Minibinder substitutions against a hemerythrin-like protein

The binder covers a mostly helical surface of a hemerythrin-like domain-containing protein from Hyphomicrobiales, where exposed hydrophobic side chains lie among charged ones. The 65-residue minibinder meets it mainly through helix 1, helix 3 and the loop after helix 3. All structures and binding effects described here come from computer prediction, not from experiment.

Target sequence: MNIPLTRLIDGIIATMRADVIPNVTDPYARGQAVGVIDLLNNIAPRVEWAHAPQLRRIEAKRALLDRICDLVPELSPACADLQQPAPAEEPGGLVRRLDAAICDAIALLWPRRHEAHCAEAASLIKVHLHDELTAEMKITRKPLFAEIASGTDGGKNA

Starting binder: MSELEIELILYIYFKNNPITKVKNGKLIKFVEKYFGVKISSEEIKQIRIRVKVLLDIDSIEDDDE

This is the structural model for those sequences.
Amino acid sequence: MNIPLTRLIDGIIATMRADVIPNVTDPYARGQAVGVIDLLNNIAPRVEWAHAPQLRRIEAKRALLDRICDLVPELSPACADLQQPAPAEEPGGLVRRLDAAICDAIALLWPRRHEAHCAEAASLIKVHLHDELTAEMKITRKPLFAEIASGTDGGKNA
Amino acid sequence: MSELEIELILYIYFKNNPITKVKNGKLIKFVEKYFGVKISSEEIKQIRIRVKVLLDIDSIEDDDE
């Protein structure tokens, strides 16, 4: 599930205004930080997430839901409206509806995952979740964990 | 920051920390402060459910209710 790109940009701007700019004492650096906010505001109406990765996620999630509903017919209510996209629905909206259905299926299956007829469906869900995180790790552009750890515990190069 | 990035970070964090001791409201504020992103109650509930599955946690009921 992707957070709408404009919401992500708004969050960055809010962080800059609330937590970064007040702690920058050099006037030139403060001016540059305001310039970054101006740039982000200009970019926000012109950007969107790439469509191809979202389409692949939609196909994988549909296949998952089809498969788990075949294995565990009791899940029919969770699967009922996922055969077709709604008219004019954006890919991100469909991904959110599919993820909500997967979460509903988890709520029903996960407590029963050791039962013979639920076991394969629960396993397929877990594999799907791991596959999504693995794919995200491959496209994370920097060692985000090292950067976060440095800011948290002060592990510094200088 | 995509929602999968948030989910990945929370998965790593809760490997060593009790997820059931953290309420949804506190988690929403953590995400806002740490990632700079406002996240809805529904979104954080879904991420929490998926993280519990990834960690093989039996209790997936909403910890707030």
């Amino acid at each position: 599930m992707n957070i709408p790109l404009t919401r992500l940009i708004d969050g960055i701007i809010a962080t800059m205004r609330a937590d970064v700019i007040p702690n920058v004492t050099d006037p030139y650096a403060r001016g540059q930080a305001v310039g970054v906010i101006d740039l982000l505001n200009n970019i926000a109406p012109r950007v969107e997430w790439a469509h191809a990765p979202q389409l692949r996620r939609i196909e994988a999630k549909r296949a998952l839901l089809d498969r788990i509903c075949d294995l565990v017919p009791e899940l029919s209510p969770a699967c009922a409206d996922l055969q077709q996209p709604a008219p004019a629905e954006e890919p991100g909206g469909l991904v959110r509806r599919l993820d909500a259905a997967i979460c509903d299926a988890i709520a029903l299956l996960w407590p029963r995952r050791h039962e013979a007829h639920c076991a394969e469906a629960a396993s397929l869900i877990k594999v799907h979740l791991h596959d999504e995180l693995t794919a995200e790790m491959k496209i994370t552009r920097k060692p985000l964990f090292a950067e976060i750890a440095s800011g948290t515990d002060g592990g510094k190069n200088a | 920051m995509s929602e999968l990035e948030i989910e990945l970070i929370l998965y790593i964090y809760f490997k060593n920390n009790p997820i059931t001791k953290v309420k949804n409201g506190k988690l929403i504020k953590f995400v806002e402060k740490y990632f700079g992103v406002k996240i809805s109650s529904e979104e954080i509930k879904q991420i929490r459910i998926r993280v519990k599955v990834l960690l093989d946690i039996d209790s997936i009921e909403d910890d707030d209710e």

Each step makes substitutions in the parent, meaning the best binder so far, and is compared with it.

Step 1 combines Leu4Trp, Tyr11Lys and Tyr34Phe, and predicted affinity decreases. In helix 1, Leu4 rests against target Glu132 and Glu136, whereas tryptophan reaches Leu133, Met137 and Thr140 and hydrogen bonds to Glu136. Lys11, however, gives up the tyrosine's packing on target Leu133, and position 34 in helix 2 makes no lasting contact either way. Uncovering the leucine may cost more than the tryptophan adds.

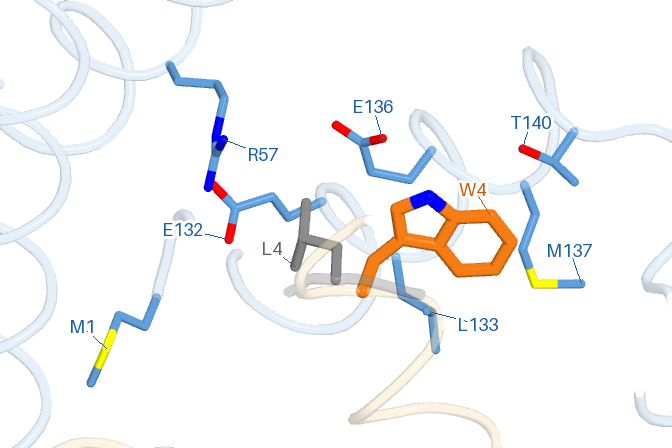
Leu4Trp near target Glu132, Leu133, Glu136, Met137 and Thr140, with the old side chain gray, the new one orange and target residues blue. Here and below, any dashes link polar atoms that lie close in one sampled model; the text goes by what most predictions agree on, which may be fewer bonds.

With Glu3Phe and Gly36Tyr, step 2 leaves predicted affinity about the same. Phe3 lies along the target's first residues and forms a backbone hydrogen bond with Met1. Tyr36, replacing a loop glycine that only grazes the target, reaches its Thr15 and Phe145. These extra contacts bring no evident gain, and the parent stays.

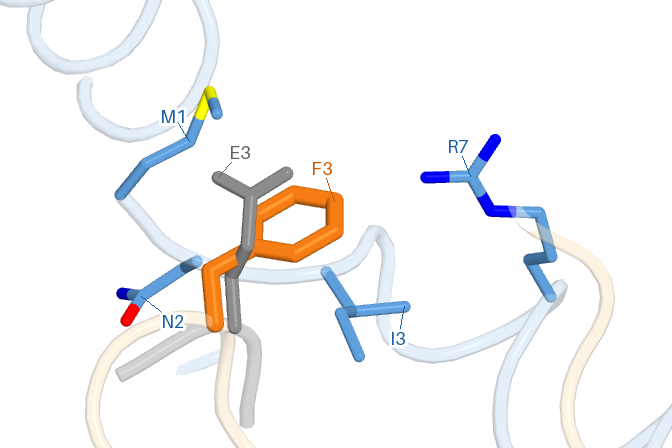
Glu3Phe beside target Met1, Asn2, Ile3 and Arg7.

Step 3, Ile49Arg with Leu54Val, is computed to be strongly unfavorable. No reliable binding arrangement emerges, so only the parent's contacts offer clues. Both residues sit in helix 3, Ile49 against target Ile106 and Leu54 against Leu129, His130 and Leu133. Arginine would bring charge to a nonpolar contact and valine would shorten another, so either could be responsible.

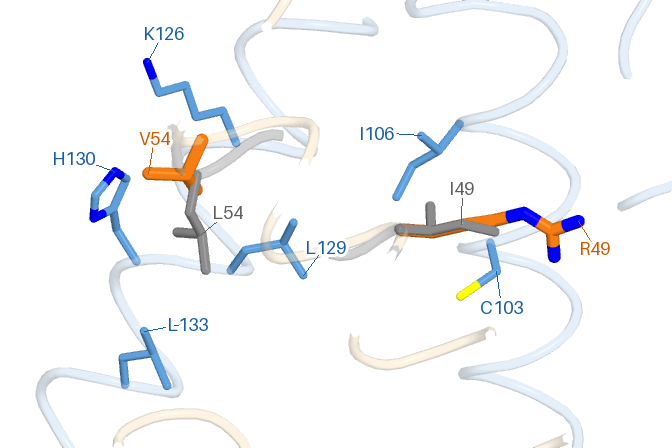
Ile49Arg and Leu54Val laid onto the parent's pose, near target Ile106, Leu129, His130 and Leu133.

The step 4 variant, carrying Glu3Met, Tyr34His and Ile60Ala, underperforms in silico. Met3 only brushes target Ile3, where the glutamate lay against both Met1 and Ile3, and His34 stays clear of the target. In the loop after helix 3, alanine loses the hold that Ile60 has on target Ile106 and Trp110. A methyl group is probably too small to cover that patch.

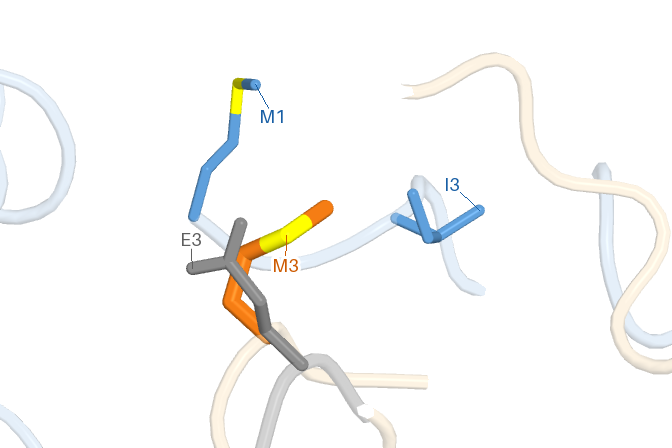
Glu3Met beside target Met1 and Ile3.

Glu7Ala and Lys38Met follow in step 5, and predicted affinity decreases sharply. Although charged at its tip, Glu7 in helix 1 packs against target Leu133, and alanine does not. Loop residue Met38 gains a backbone hydrogen bond to target Arg7, and binder Glu3 pairs with target Arg57. Lost cover on Leu133 may contribute, but the contacts do not account for so large a drop.

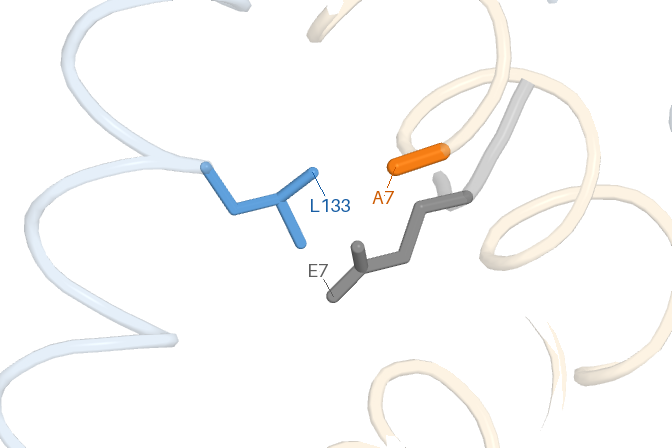
Glu7Ala beside target Leu133.

In step 6, the set of Glu5Gln, Ile9Val and Val53Leu is computed to be unfavorable. Gln5 removes a negative charge near target Glu136 but keeps little contact there. Val9 meets target Ile148 instead of Phe145. In helix 3, Val53 fits among target Ile106, Trp110, Lys126 and Leu129, while leucine trades Leu129 for Ile125, and binder Ile60 slips off Ile106. The larger side chain may disturb a snug fit.

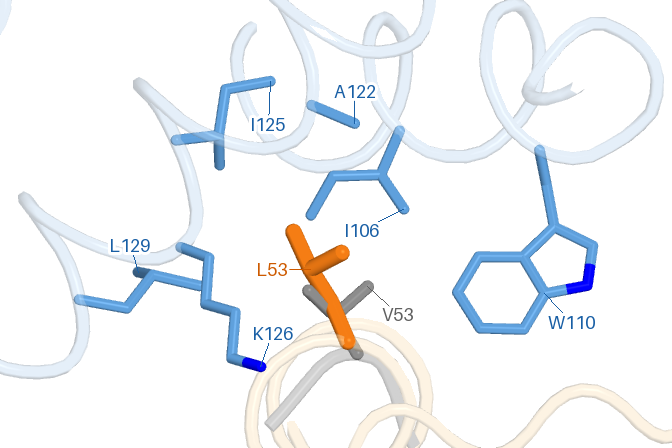
Val53Leu among target Ile106, Trp110, Ile125, Lys126 and Leu129.

Step 7 introduces Glu5Asp, Tyr34Leu and Ile57Val, and the variant underperforms badly in silico. The shorter Asp5 keeps the like charge near target Glu136 while losing the glutamate's packing there. Leu34 makes no lasting contact, and loop position 57 only skims target Trp110 before and after. These modest differences leave the size of the loss unexplained.

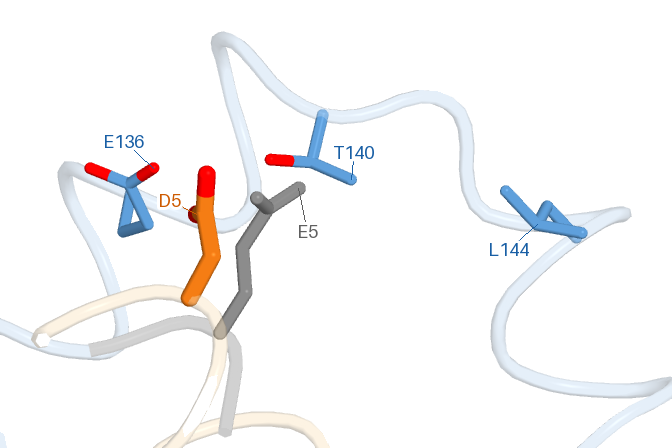
Glu5Asp near target Glu136, Thr140 and Leu144.

For Glu3Ser, Glu7Asp and Asp56Pro in step 8, predicted affinity decreases steeply. Ser3 leaves the target's N-terminus, Asp7 scarcely reaches target Leu133, and Pro56 cannot form the aspartate's salt bridge with target Lys126. The binder shifts, also losing the bridge from its Asp58 to target Arg113 and some packing on Leu129 and Phe145. The acidic loop plausibly helps hold it in place.

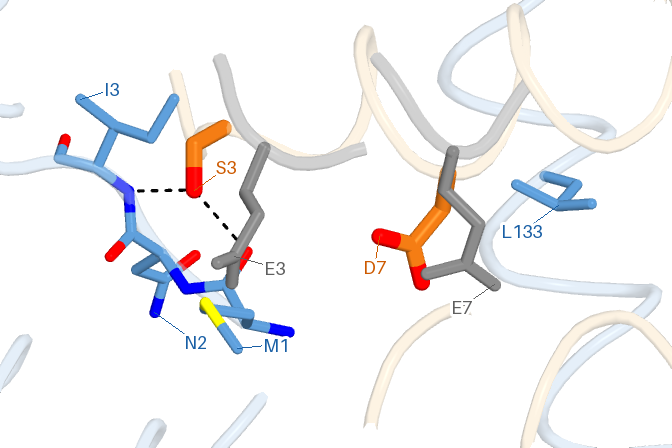
Glu3Ser and Glu7Asp with target Met1, Asn2, Ile3 and Leu133.

Step 9 pairs Glu3Lys with Ile49Arg and is computed to be highly unfavorable. The binder has no dependable placement. Lys3 reverses a charge beside the target's N-terminus, and Arg49 again replaces the isoleucine that covers target Ile106. Since steps 3 and 9 share this arginine, it is a likely cause, though it is never tested alone.

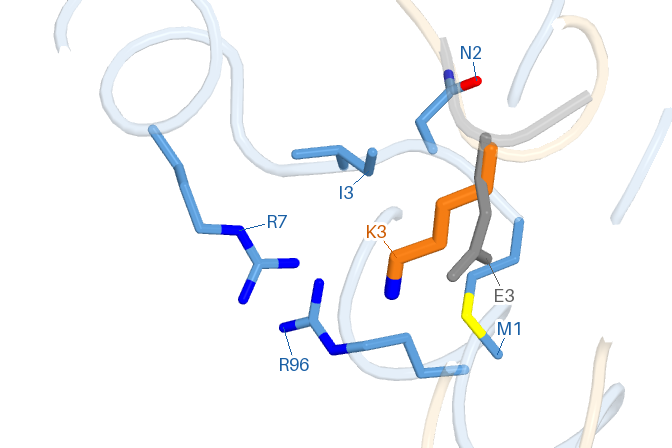
Glu3Lys laid onto the parent's pose, near target Met1, Ile3, Arg7 and Arg96.

Ile60Val and Glu61Ile make up step 10, which underperforms by a wide margin in silico. No trustworthy complex is predicted. Valine trims the side chain that covers target Ile106 and Trp110, and Ile61 removes a loop charge that has no stable partner. The old contacts do not explain such a severe effect.

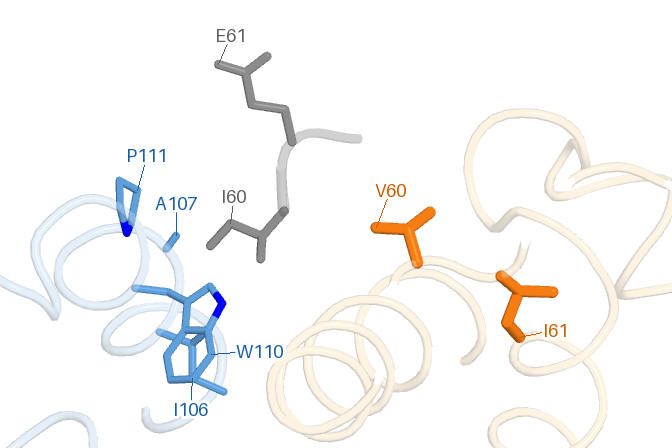
Ile60Val and Glu61Ile laid onto the parent's pose, near target Ile106, Ala107, Trp110 and Pro111.

In step 11, Glu3Met, Glu5Lys and Asp56Thr bring a large decrease in predicted affinity. The binder's position is again uncertain. Met3 replaces the glutamate at the target's N-terminus, and lysine at position 5 might seem a good partner for target Glu136. Threonine, though, lacks the charge that Asp56 offers target Lys126, a possible cause shared with step 8.

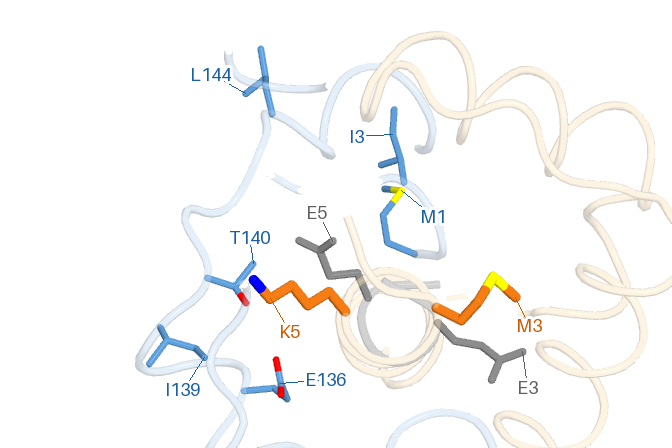
Glu5Lys and Glu3Met with target Met1, Ile3, Glu136 and Thr140.

Step 12 tries Ser2Gln, Glu43Ala and Arg50Pro, a combination computed to be very unfavorable. It yields no convincing complex. Ser2 and Glu43 hardly meet the target in the parent, but Arg50 lies across its Cys103 and Leu129. Proline is the main suspect, since it would remove that long side chain and interrupt the backbone hydrogen bonding of helix 3.

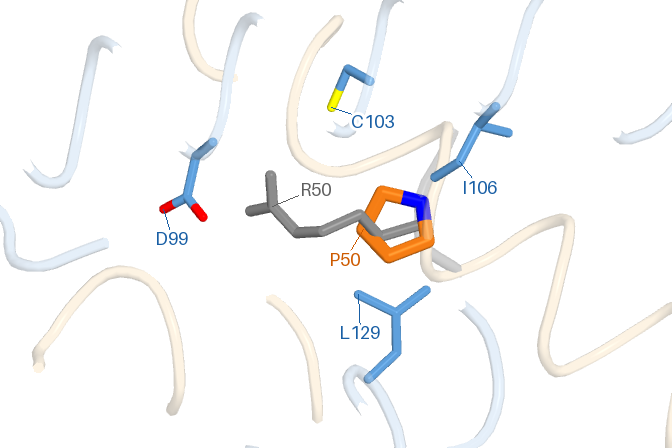
Arg50Pro laid onto the parent's pose, near target Asp99, Cys103, Ile106 and Leu129.

With Glu3Asp and Glu43Arg in step 13, predicted affinity increases. Asp3 leaves the target's N-terminus and lightly contacts its Arg96. Arg43, in helix 3, also lies near Arg96, a like-charge pairing that would not be expected to help. The binder shifts so that its Leu4 meets target Arg57, Ile9 leaves target Phe145, and both Ile9 and Ile12 reach target Ile148. The gain may come from this reseating rather than either side chain's own contacts. This variant becomes the parent.

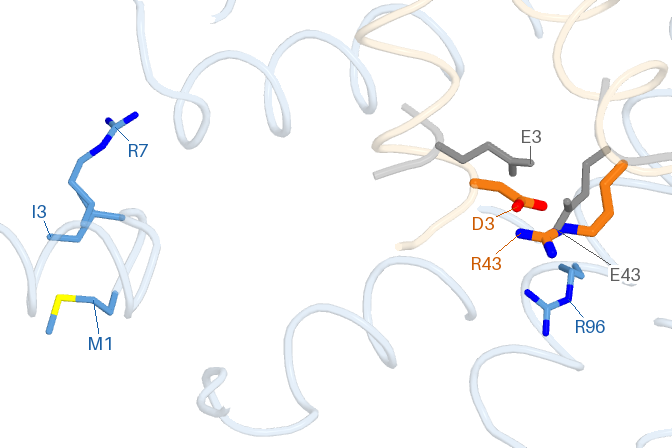
Glu3Asp and Glu43Arg with target Met1, Ile3, Arg7 and Arg96.

Step 14 adds Leu8Lys, Ile12Leu and Tyr34Phe, and performs about as well as the new parent in silico. In helix 1, Lys8 retains the leucine's packing on target Leu133, Glu136 and Met137, loses Phe145 and hydrogen bonds to Thr140. As the binder shifts, Leu12 takes up target Met137 in place of Phe145 and Ile148, while Phe34 stays out of contact. Gains and losses may cancel, and the parent is kept.

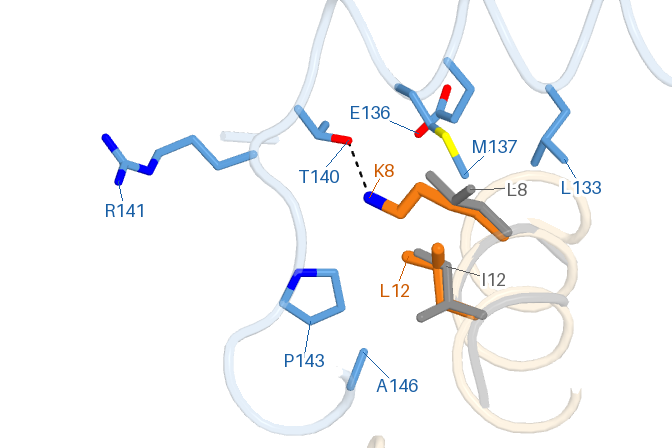
Leu8Lys and Ile12Leu near target Leu133, Glu136, Met137 and Thr140.

Leu8Lys with Ile9Ala, in step 15, is computed to be roughly neutral. Lys8 makes the same contacts as in step 14. Ala9 gives up the isoleucine's packing on target Leu144 and Ile148, and in the shifted complex binder Ile12 exchanges Ile148 for Met137. A large side chain at position 9 therefore seems dispensable alongside Lys8. The parent is unchanged.

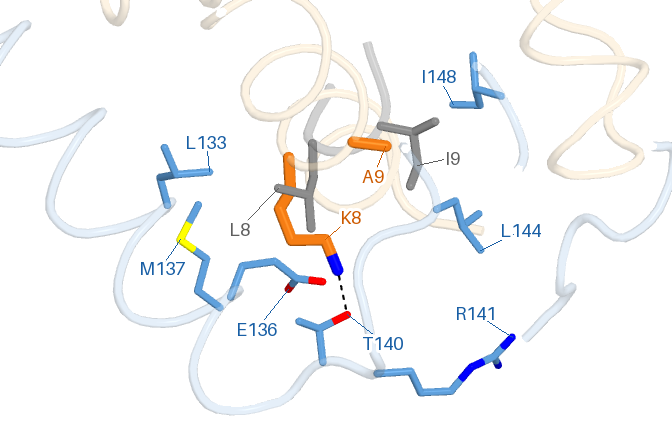
Leu8Lys and Ile9Ala near target Leu133, Glu136, Met137, Thr140, Leu144 and Ile148.

Step 16 combines Leu8Lys, Phe35Leu and Ile60Pro, and outperforms the parent in silico. Lys8 now adds a salt bridge with target Glu136 to its packing and its hydrogen bond to Thr140. Leu35, in helix 2, just reaches target Ile148 where phenylalanine made no lasting contact. Pro60 still covers target Ile106 and Trp110, and may stiffen the loop. The binder shifts again: its Phe30 takes over Ile148 from Ile9 and Ile12, and its Asp58 gains a backbone hydrogen bond to target Arg113. Because the other Lys8 variants are neutral, the lysine cannot take the credit alone. All three substitutions are kept.

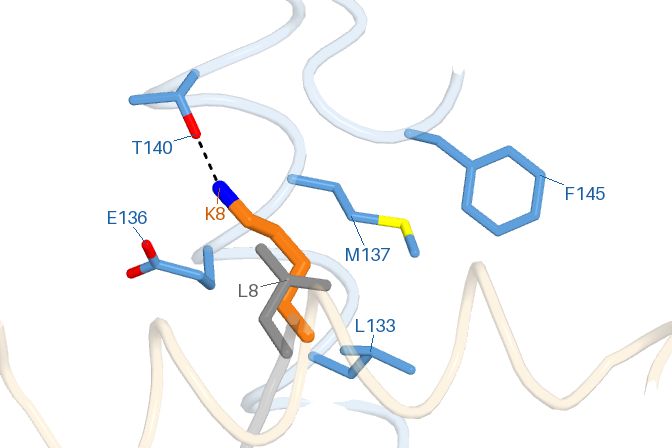
Leu8Lys among target Leu133, Glu136, Met137, Thr140 and Phe145.

The step 16 variant is the best design overall, carrying Glu3Asp, Leu8Lys, Phe35Leu, Glu43Arg and Ile60Pro. Its predicted affinity is far above that of the start, and its interface is modelled with confidence.

Final binder: MSDLEIEKILYIYFKNNPITKVKNGKLIKFVEKYLGVKISSERIKQIRIRVKVLLDIDSPEDDDE

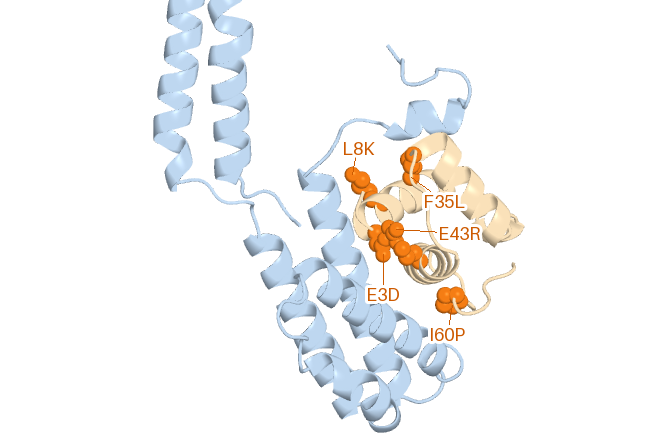
The final complex, with the target pale blue, the binder pale orange and side chains that differ from the start as orange spheres.

The predictions favor a binder that covers the target's hydrophobic patches and pairs with the charges beside them, although no substitution here is tested alone. Binder Ile49, Val53 and Leu54 supply aliphatic packing across target Ile106, Trp110, Leu129 and Leu133, with the long Arg50 lying over Cys103. Position 60 covers Ile106 and Trp110 as isoleucine or proline. Binder Tyr11 and Ile12 meet target Leu133, Met137 and Phe145, while the aromatic Tyr13, Phe30 and Tyr34 gather on Ile148.

Among charged positions, the favored design has aspartates at 56 and 58 for target Lys126 and Arg113, and another at 3, now forming a salt bridge with target Arg96. Lysine suits position 8, where its carbon chain packs and its tip reaches target Glu136 and Thr140.

The predictions argue against arginine at binder position 49, proline within helix 3, resizing Val53 or Leu54, shortening Glu7, alanine or valine at 60, and removing the charge at 56. Neither extra aromatic contacts at positions 3, 4 and 36 nor removal of the like charge at position 5 brings a predicted gain in the combinations tried.